# Editing a nanobody against VgrG from Myxococcus hansupus

Target, VgrG (possibly a single domain of the protein): MVAKKVPKKREPLIPMALVSKNADERFLGYARIQISSRKCENFLVGLEEIAERSPRKAHREQARYLRARCFEEKLESHRARDEYRIYLQEFPRGKYIKEARAALLP

Starting nanobody (VHH): EVQLVESGGGLVQAGGSLRLSCAASGSISITFASRWYRQAPGKQRELVASISYSGYTKYVDSVKGRFTISRDNAENTLYLQMNSLKPEDTAVYYCWDFRGNSGPSDYWGQGTQVTVSS

The predicted pose of the binder on its target:
């Protein structure tokens, strides 16, 4: 048995419906279209689900970035900055690193 | 355009059950999120239950263990199974649905009355 670091407390198991690659792509596309409006908040839970559980790195990256952008649009600066920090930790050579770094400047 | 029609409300005695349905009509597309809200007389509308893009469900504490939200994407229908009903559950219940069509939009039903008598 391989020794492992003590994990953080696991969240309760949730019922998961698998969502297809095509459905995720469409969801992300609609989220991008709406990201500059108050309706972006309707995507936040699904964006988190994709960001945390999609097998596709590119989809996880875009979802995390779009969450941050939506919190900026909602003027929720602390939450936006938290999402950008997570983004940079998970995607240090990601497509949106310049945007994430700029958002974290004082 | 999508229209949402609720059904299944009515008068029921405390301890009884009701199943609310919310059928979507019009252009059919992928559902991104769905919710049930309720509004009791003189109170603000409150979220009761939600089901996310991937099917994850959440409930307000007062209905946990008694209410179940579900969504049948093939039938474009959202459900709320309400068991062990209490007089405090008396309200107009509204469905809310967020989906893509020619662009992403949210839609509201007209509401259905649920009345729970002692």

The site is a helical surface with an exposed hydrophobic patch, target F27, Y30 and F43, ringed by polar and charged residues. Binder F32 in CDR1 rests on this patch. From CDR2, Y53 reaches target A23, D24 and F27, while S52 and S54 hydrogen-bond to target E49. CDR3 covers target Y30, Q34, N42 and F43 and forms a salt bridge with target K39.

Numbering is sequential along each chain, not by an antibody scheme. All structures and binding changes here come from a computational model, and none is measured. Each trial edits the best design so far, and its edits carry forward only if predicted binding improves.

## Trial 1: Y56I and W96M

The binder is changed by Y56I in CDR2 and W96M in CDR3. Y56 grazes target E49, and W96 lies against target N42. What follows for predicted binding is severe impairment.

The variant cannot be placed reliably on the target. Both edits remove a broad aromatic surface, which may be the cost, but their effects cannot be separated.

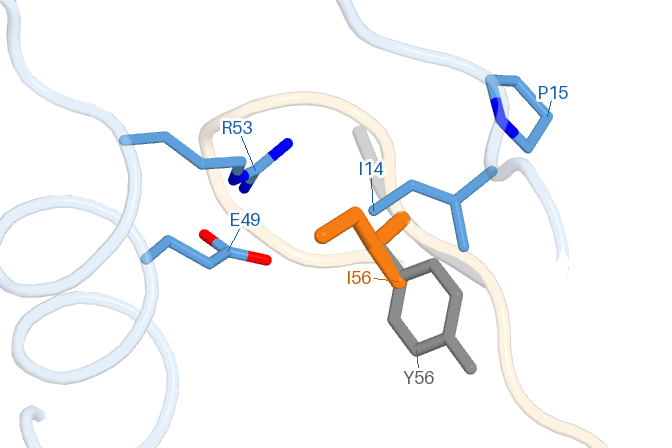
Y56I overlaid on the earlier pose near target E49 and R53, with the old side chain gray, the new one orange and target residues blue. These views use one predicted model apiece and draw its polar contacts as dashes; the text goes by what most predictions agree on, which may be fewer bonds.

## Trial 2: I30R, G55S, Y56N and G103N

Binder I30 leans on target R26, Y56 and G103 brush target E49 and Y30 respectively, and G55 has no stable contact. With I30R, G55S, Y56N and G103N in place, predicted binding falls steeply.

No dependable pose emerges. An arginine beside target R26 could be repelled, and replacing glycines may restrict the loops.

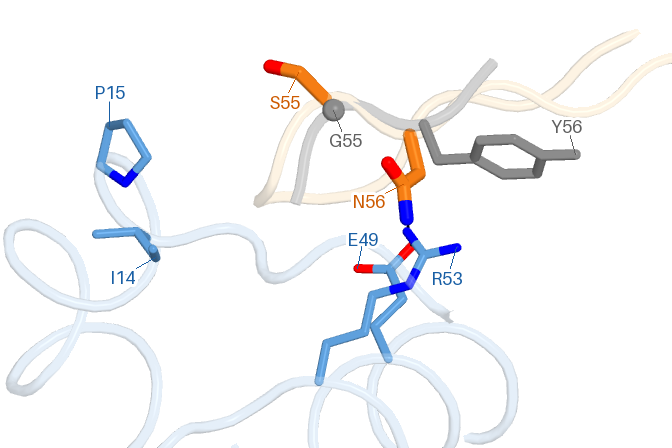
Y56N and G55S near target I14, P15, E49 and R53.

## Trial 3: I30V and F32W

I30V shortens the CDR1 side chain next to target R26, and F32W enlarges the ring on target F27, Y30 and F43. The result is likely a better binder than the best design so far, and both edits carry forward.

The pose shifts. V30 meets target L18, and W32 spans target A23, R26, F27 and Y30. Binder K58 gains contact with target V45 and a salt bridge to target E48, while binder Y53 loses target I50 and its hydrogen bonds to the target backbone. The larger indole plausibly covers more of the helix face, though the gain belongs to the pair.

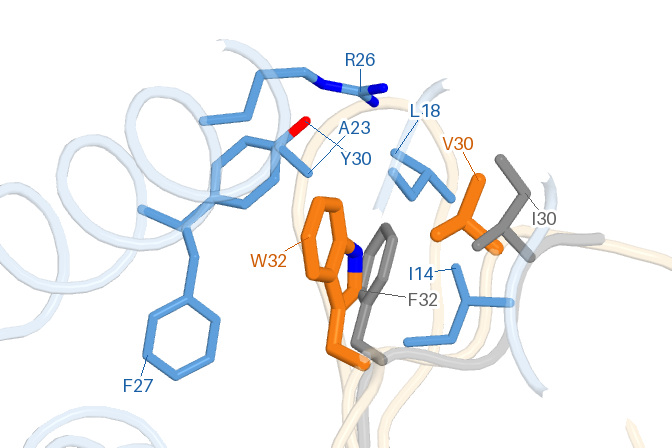
F32W and I30V, with the old binder overlaid on the new pose, near target L18, A23, R26, F27 and Y30.

## Trial 4: W32M and R35K

Binder W32 covers target A23, R26, F27 and Y30, and binder R35 hydrogen-bonds to the backbone of target N42. Compared with the best design so far, the binder carrying W32M and R35K shows a large loss of predicted affinity.

In a shifted pose, M32 touches target F27, Y30 and F43, K35 finds no lasting partner, and binder Y56 slips off target E49 and R53. Methionine probably fills less of the patch, and lysine may not reproduce arginine's hydrogen-bond geometry.

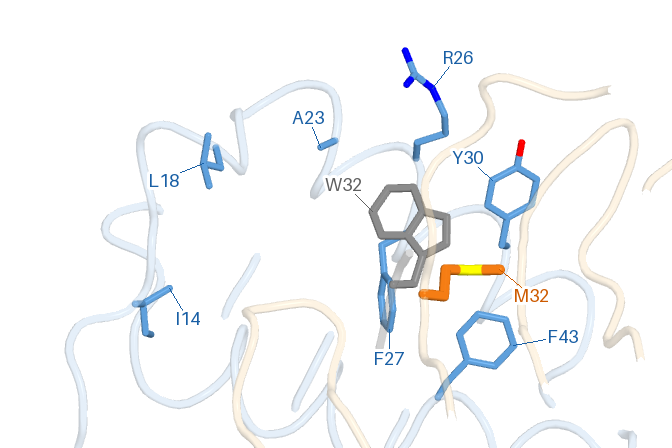
W32M among target A23, R26, F27, Y30 and F43.

## Trial 5: W32V and W96G

These edits replace the binder tryptophans on the target F27 patch and on target N42. In the W32V and W96G variant, the modelled bond with the target is far weaker than in the best design so far.

The model cannot settle on a pose. Valine and glycine probably leave gaps where the indoles lay.

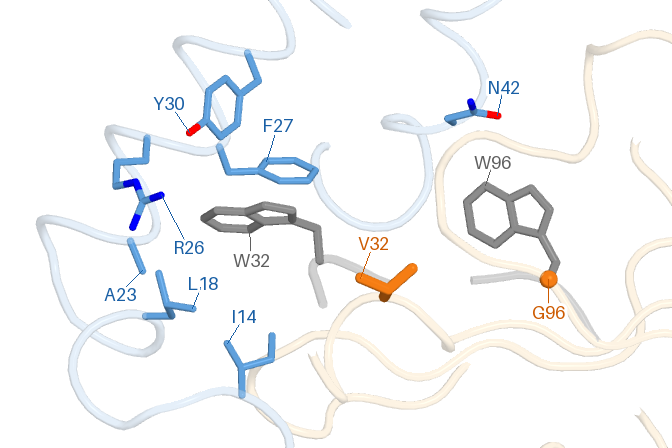
W32V and W96G overlaid on the earlier pose near target R26, F27, Y30 and N42.

## Trial 6: S50L, Y53Q, Y56Q and F98Q

Binder S50 sits against target V45, and Y53 contacts target A23 and F27 while hydrogen-bonding to target D24. Binder Y56 lies along target E49 and R53, and F98 against target N42 and F43. After S50L, Y53Q, Y56Q and F98Q, predicted binding is heavily impaired.

The placement is uncertain. Glutamine can hydrogen-bond but likely cannot replace the packing of these rings.

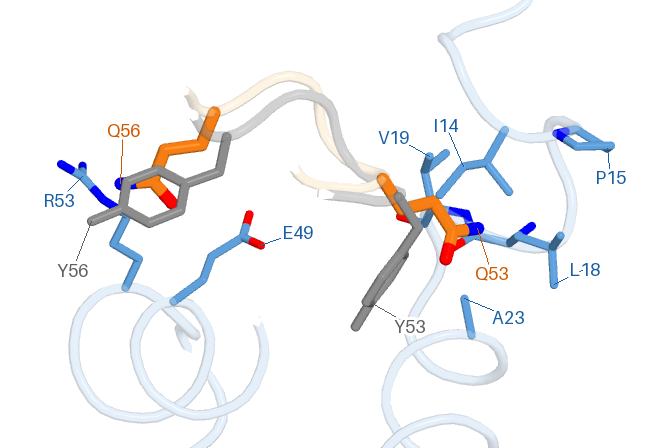
Y53Q and Y56Q overlaid on the earlier pose near target A23, E49 and R53.

## Trial 7: V30I and Y53T

Binder V30 touches target L18, and Y53 bridges target A23, D24 and F27. With V30I and Y53T in place, expected binding drops sharply.

No trustworthy pose is found. The starting design accommodates isoleucine at 30, so suspicion falls on threonine, whose hydroxyl is probably too close to the backbone to reach target D24.

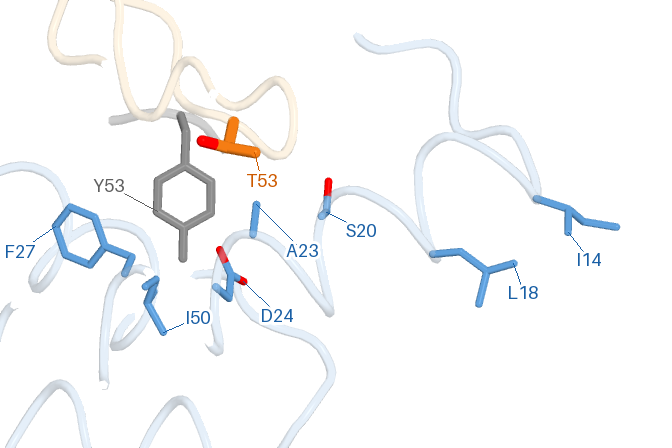
Y53T near target A23, D24, F27 and I50.

## Trial 8: A33I and S102V

Binder A33 in CDR1 makes no consistent contact, and S102 in CDR3 skims target Y30. A33I with S102V likely gives a better binder than the best design so far, and both edits are kept.

I33 now reaches target F27 and V45, while V102 still only skims target Y30. Isoleucine seems to fill a hydrophobic space that alanine leaves empty, although neither edit is tested alone.

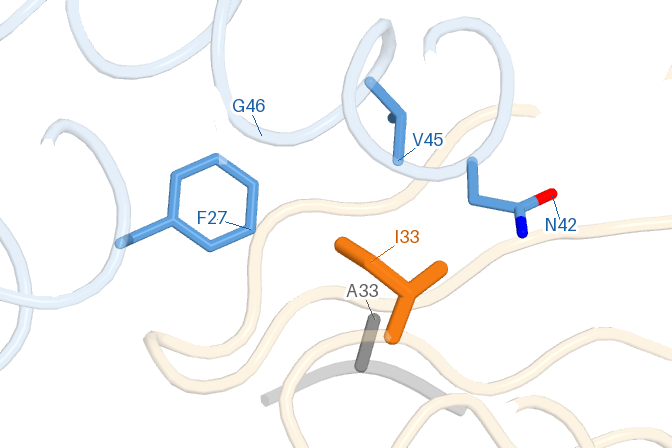
A33I among target F27, N42, V45 and G46.

## Trial 9: I28T, V30I, S54G and D106E

Binder I28 has no regular target partner, and V30 now grazes target R26. Binder S54 hydrogen-bonds to target E49, and D106 pairs with target K39. Against the best design so far, the binder carrying I28T, V30I, S54G and D106E shows a gain in predicted affinity. All four carry forward.

T28 and I30 stay peripheral, and G54 gives up the hydrogen bond. E106 trades the salt bridge for a hydrogen bond and packing with target N42. Glutamate's extra reach may help, as may glycine's flexibility, but the contacts do not clearly explain the gain.

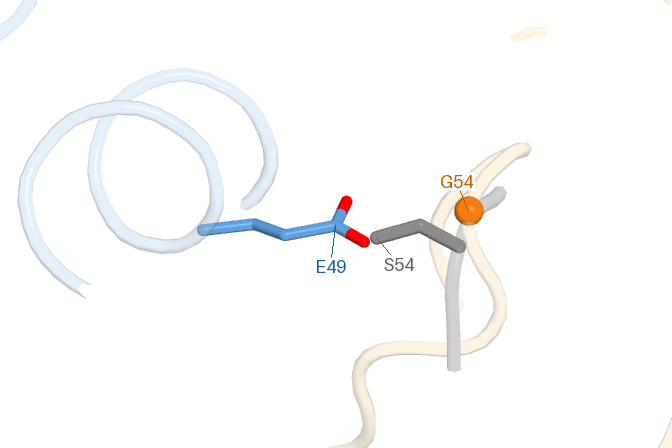
S54G beside target E49.

## Trial 10: Y53F and G54D

Y53F removes the binder hydroxyl near target D24, and G54D adds a charge where glycine brushes target E49. In this variant, the predicted bond with the target is much weaker than in the best design so far.

The binder has no reliable placement. Phenylalanine cannot make a side-chain hydrogen bond, and aspartate may repel target E49; either could be responsible.

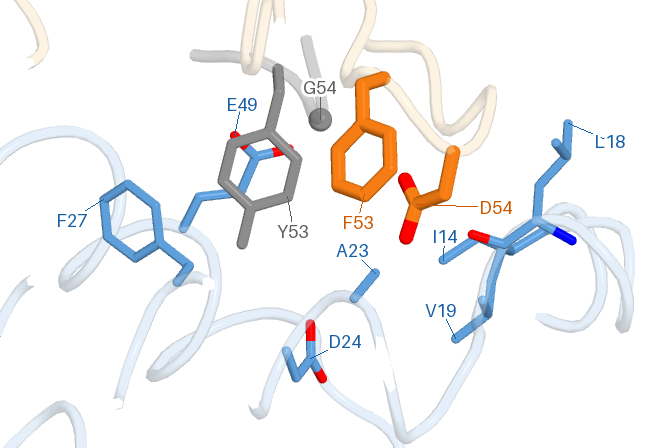
Y53F and G54D near target A23, D24, F27 and E49.

## Trial 11: W32Y and Y56T

The binder is changed by W32Y, on the target F27 patch, and Y56T. By now Y56 lies across target V45, E48, E49 and R53 and hydrogen-bonds to E48. What follows for computed binding is major impairment.

The pose is unresolved. Tyrosine keeps a ring at 32, but threonine is probably too short to cover the surface under binder Y56.

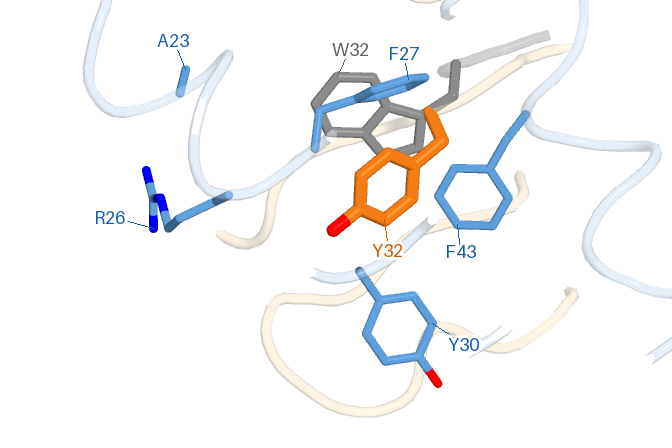
W32Y near target A23, R26, F27, Y30 and F43.

## Trial 12: I33Y and F98L

Binder I33 contacts target F27 and V45, and F98 contacts target N42 and F43. With I33Y and F98L in place, modelled binding falls a long way.

The binder shifts. Y33 hydrogen-bonds to target D24 and meets target F27, G46, E49 and I50, while L98 moves to target F27. Binder S52 and Y56 lose their hydrogen bonds to target E49 and E48. The bulky tyrosine may win its contacts by displacing CDR2.

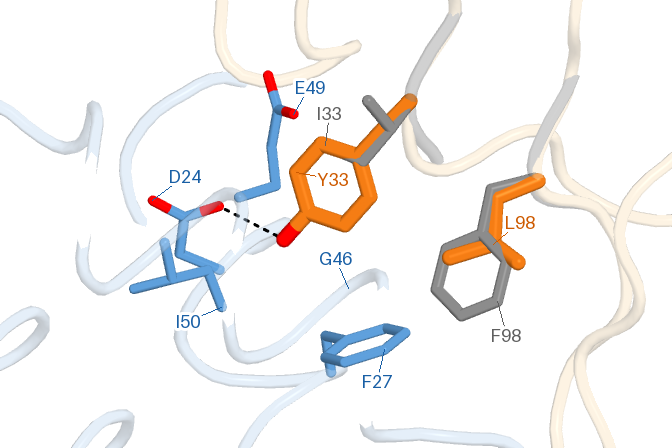
I33Y and F98L, with the old binder overlaid on the new pose, near target D24, F27, G46, E49 and I50.

## Trial 13: Y53Q and P104R

Binder Y53 sits at target A23, D24 and F27, and P104 nestles against target Y30 and F43. Y53Q with P104R likely makes a far poorer binder than the best design so far.

The model offers no firm pose. Both edits put flexible polar chains against aromatic target residues, where compact rings probably fit better.

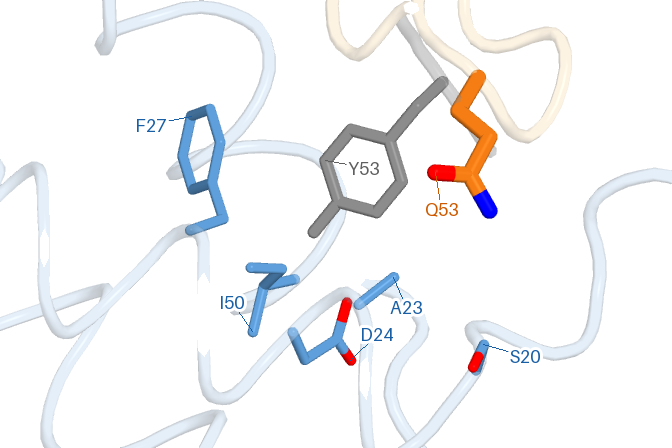
Y53Q near target S20, A23, D24 and F27.

## Trial 14: S50D, Y53L, F98W and N101D

Binder S50 touches target V45, Y53 bonds to target D24, F98 meets target N42 and F43, and N101 makes backbone hydrogen bonds with target R26 and Y30. Relative to the best design so far, S50D, Y53L, F98W and N101D bring a large loss of predicted affinity.

D50 and D101 keep the old contacts, but L53 leaves its site for target A17. W98 retains only target F43, which binder P104 loses. The vacated tyrosine site and a charge against hydrophobic target V45 are both plausible costs.

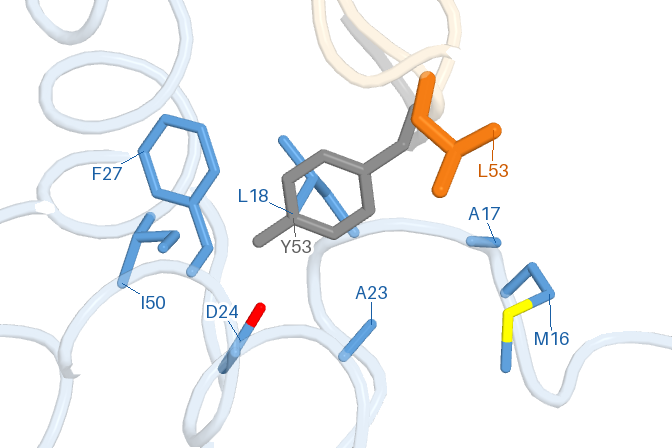
Y53L near target A17, A23, D24 and F27.

## Trial 15: Y53M, G55R, W96F and N101V

Binder Y53 bonds to target D24, G55 grazes target E49, W96 rests on target N42, and N101 bonds through backbone to target R26 and Y30. With Y53M, G55R, W96F and N101V, the expected bond with the target is far weaker than in the best design so far.

No convincing pose results. Any attraction between R55 and target E49 apparently fails to offset the other changes, including the lost tyrosine.

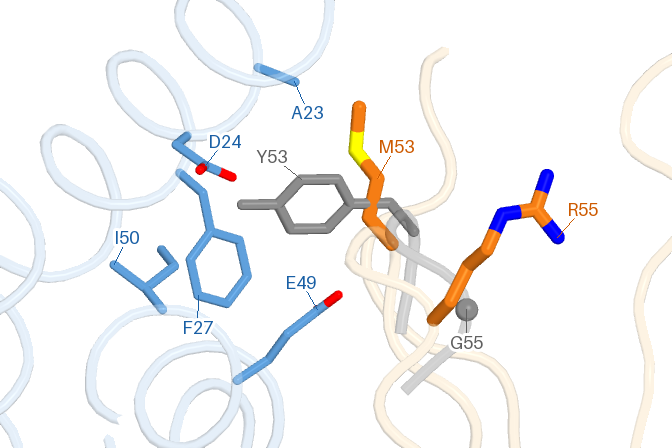
Y53M and G55R overlaid on the earlier pose near target D24, F27 and E49.

## Trial 16: W32V, Y56S, G100K and V102N

Binder W32 covers the target F27 patch and Y56 the stretch around target E48. G100 brushes target Y30, with which V102 now makes a backbone hydrogen bond. What follows W32V, Y56S, G100K and V102N is severely impaired predicted binding.

The docking is unreliable, plausibly because both CDR1 and CDR2 lose a large ring.

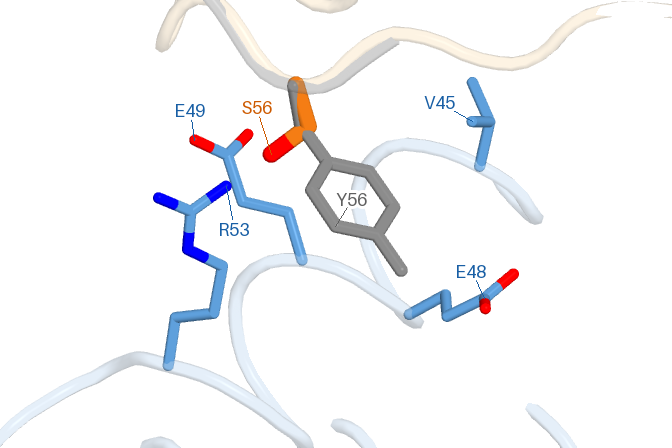
Y56S overlaid on the earlier pose near target V45, E48, E49 and R53.

## Trial 17: G54F and E106V

Binder G54 lightly touches target E49, and E106 hydrogen-bonds to target N42. With G54F and E106V in place, computed binding falls markedly.

The variant has no well-defined pose. Phenylalanine may crowd a spot that accepts serine or glycine, and valine lacks glutamate's hydrogen-bonding group.

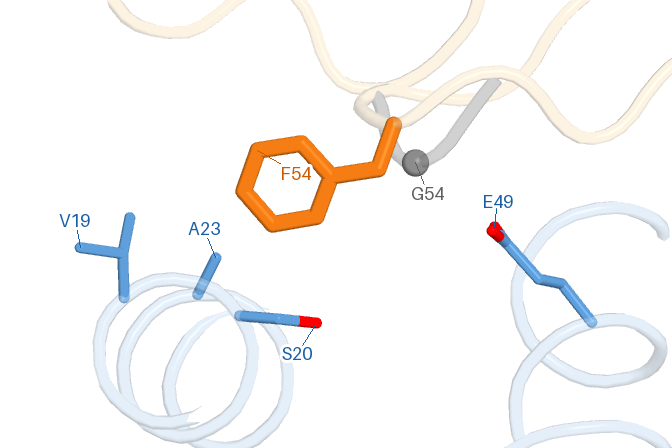
G54F overlaid on the earlier pose near target V19, S20, A23 and E49.

## Trial 18: Y56L and G103L

Binder Y56 spans target V45, E48, E49 and R53, and G103 skirts target Y30. Leucine at both positions likely gives a much poorer binder than the best design so far.

The placement is again doubtful. L56 cannot supply the side-chain hydrogen bond to target E48, and L103 may strain CDR3.

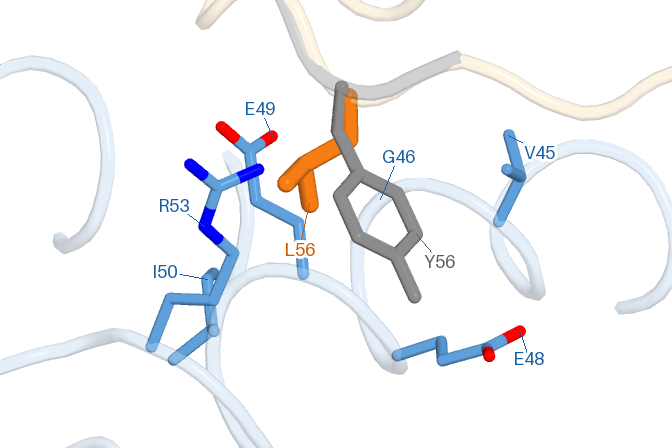
Y56L overlaid on the earlier pose near target V45, E48, E49 and R53.

## Trial 19: I30R, Y56W, F98N and G100P

Binder I30 and G100 graze target R26 and Y30 respectively, Y56 bonds to target E48, and F98 lies on target N42 and F43. Compared with the best design so far, the binder carrying I30R, Y56W, F98N and G100P shows a steep loss of predicted affinity.

No credible pose appears. Tryptophan keeps a ring at 56 but not the hydroxyl, while losing the F98 ring or stiffening CDR3 with proline could matter as much.

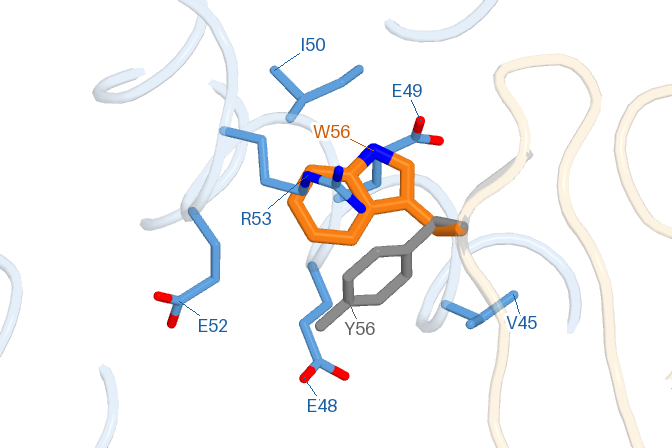
Y56W overlaid on the earlier pose near target V45, E48, E49 and R53.

## The final design

The best design overall comes from trial 9: EVQLVESGGGLVQAGGSLRLSCAASGSTSITWISRWYRQAPGKQRELVASISYGGYTKYVDSVKGRFTISRDNAENTLYLQMNSLKPEDTAVYYCWDFRGNVGPSEYWGQGTQVTVSS

It differs from the start by I28T, F32W, A33I, S54G, S102V and D106E, with position 30 back at isoleucine. Its predicted binding is far better than the start's, and its interface is modelled with confidence.

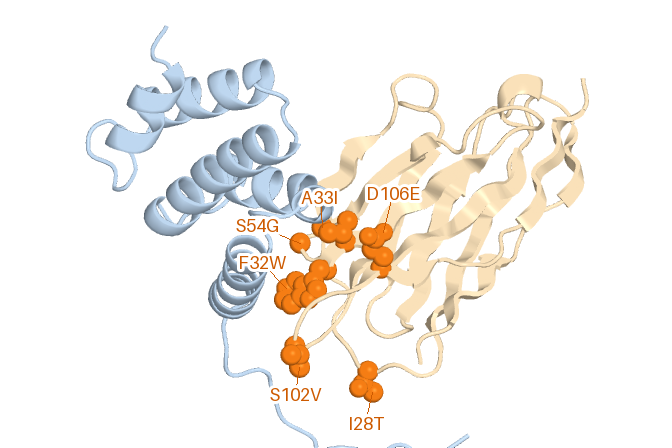
The final complex, with the target pale blue, the binder pale orange and side chains that differ from the start as orange spheres.

## What this target wants

The predictions favor a large aromatic at binder position 32, best as tryptophan, over target A23, R26, F27 and Y30. Next to it they favor a branched hydrophobic residue, I33, against target F27 and V45.

In CDR2 they favor tyrosines at 53 and 56, which combine ring packing with hydrogen bonds to target D24 and E48. Small side chains suit 50, 52 and 54, with S52 bonding to target E49, while binder K58 supplies a positive charge for target E48.

In CDR3 they favor W96, F98 and P104 against target N42, F43 and Y30, with polar E106 reaching target N42. Binder positions 101 and 102 contribute backbone hydrogen bonds.

The predictions argue against shrinking these rings, swapping them for flexible polar chains, or adding bulk or acidic charge beside target E49. Every variant that replaces Y53, Y56, W96 or F98 fares far worse in the model. Each also carries other edits, so these preferences are inferred from recurring patterns.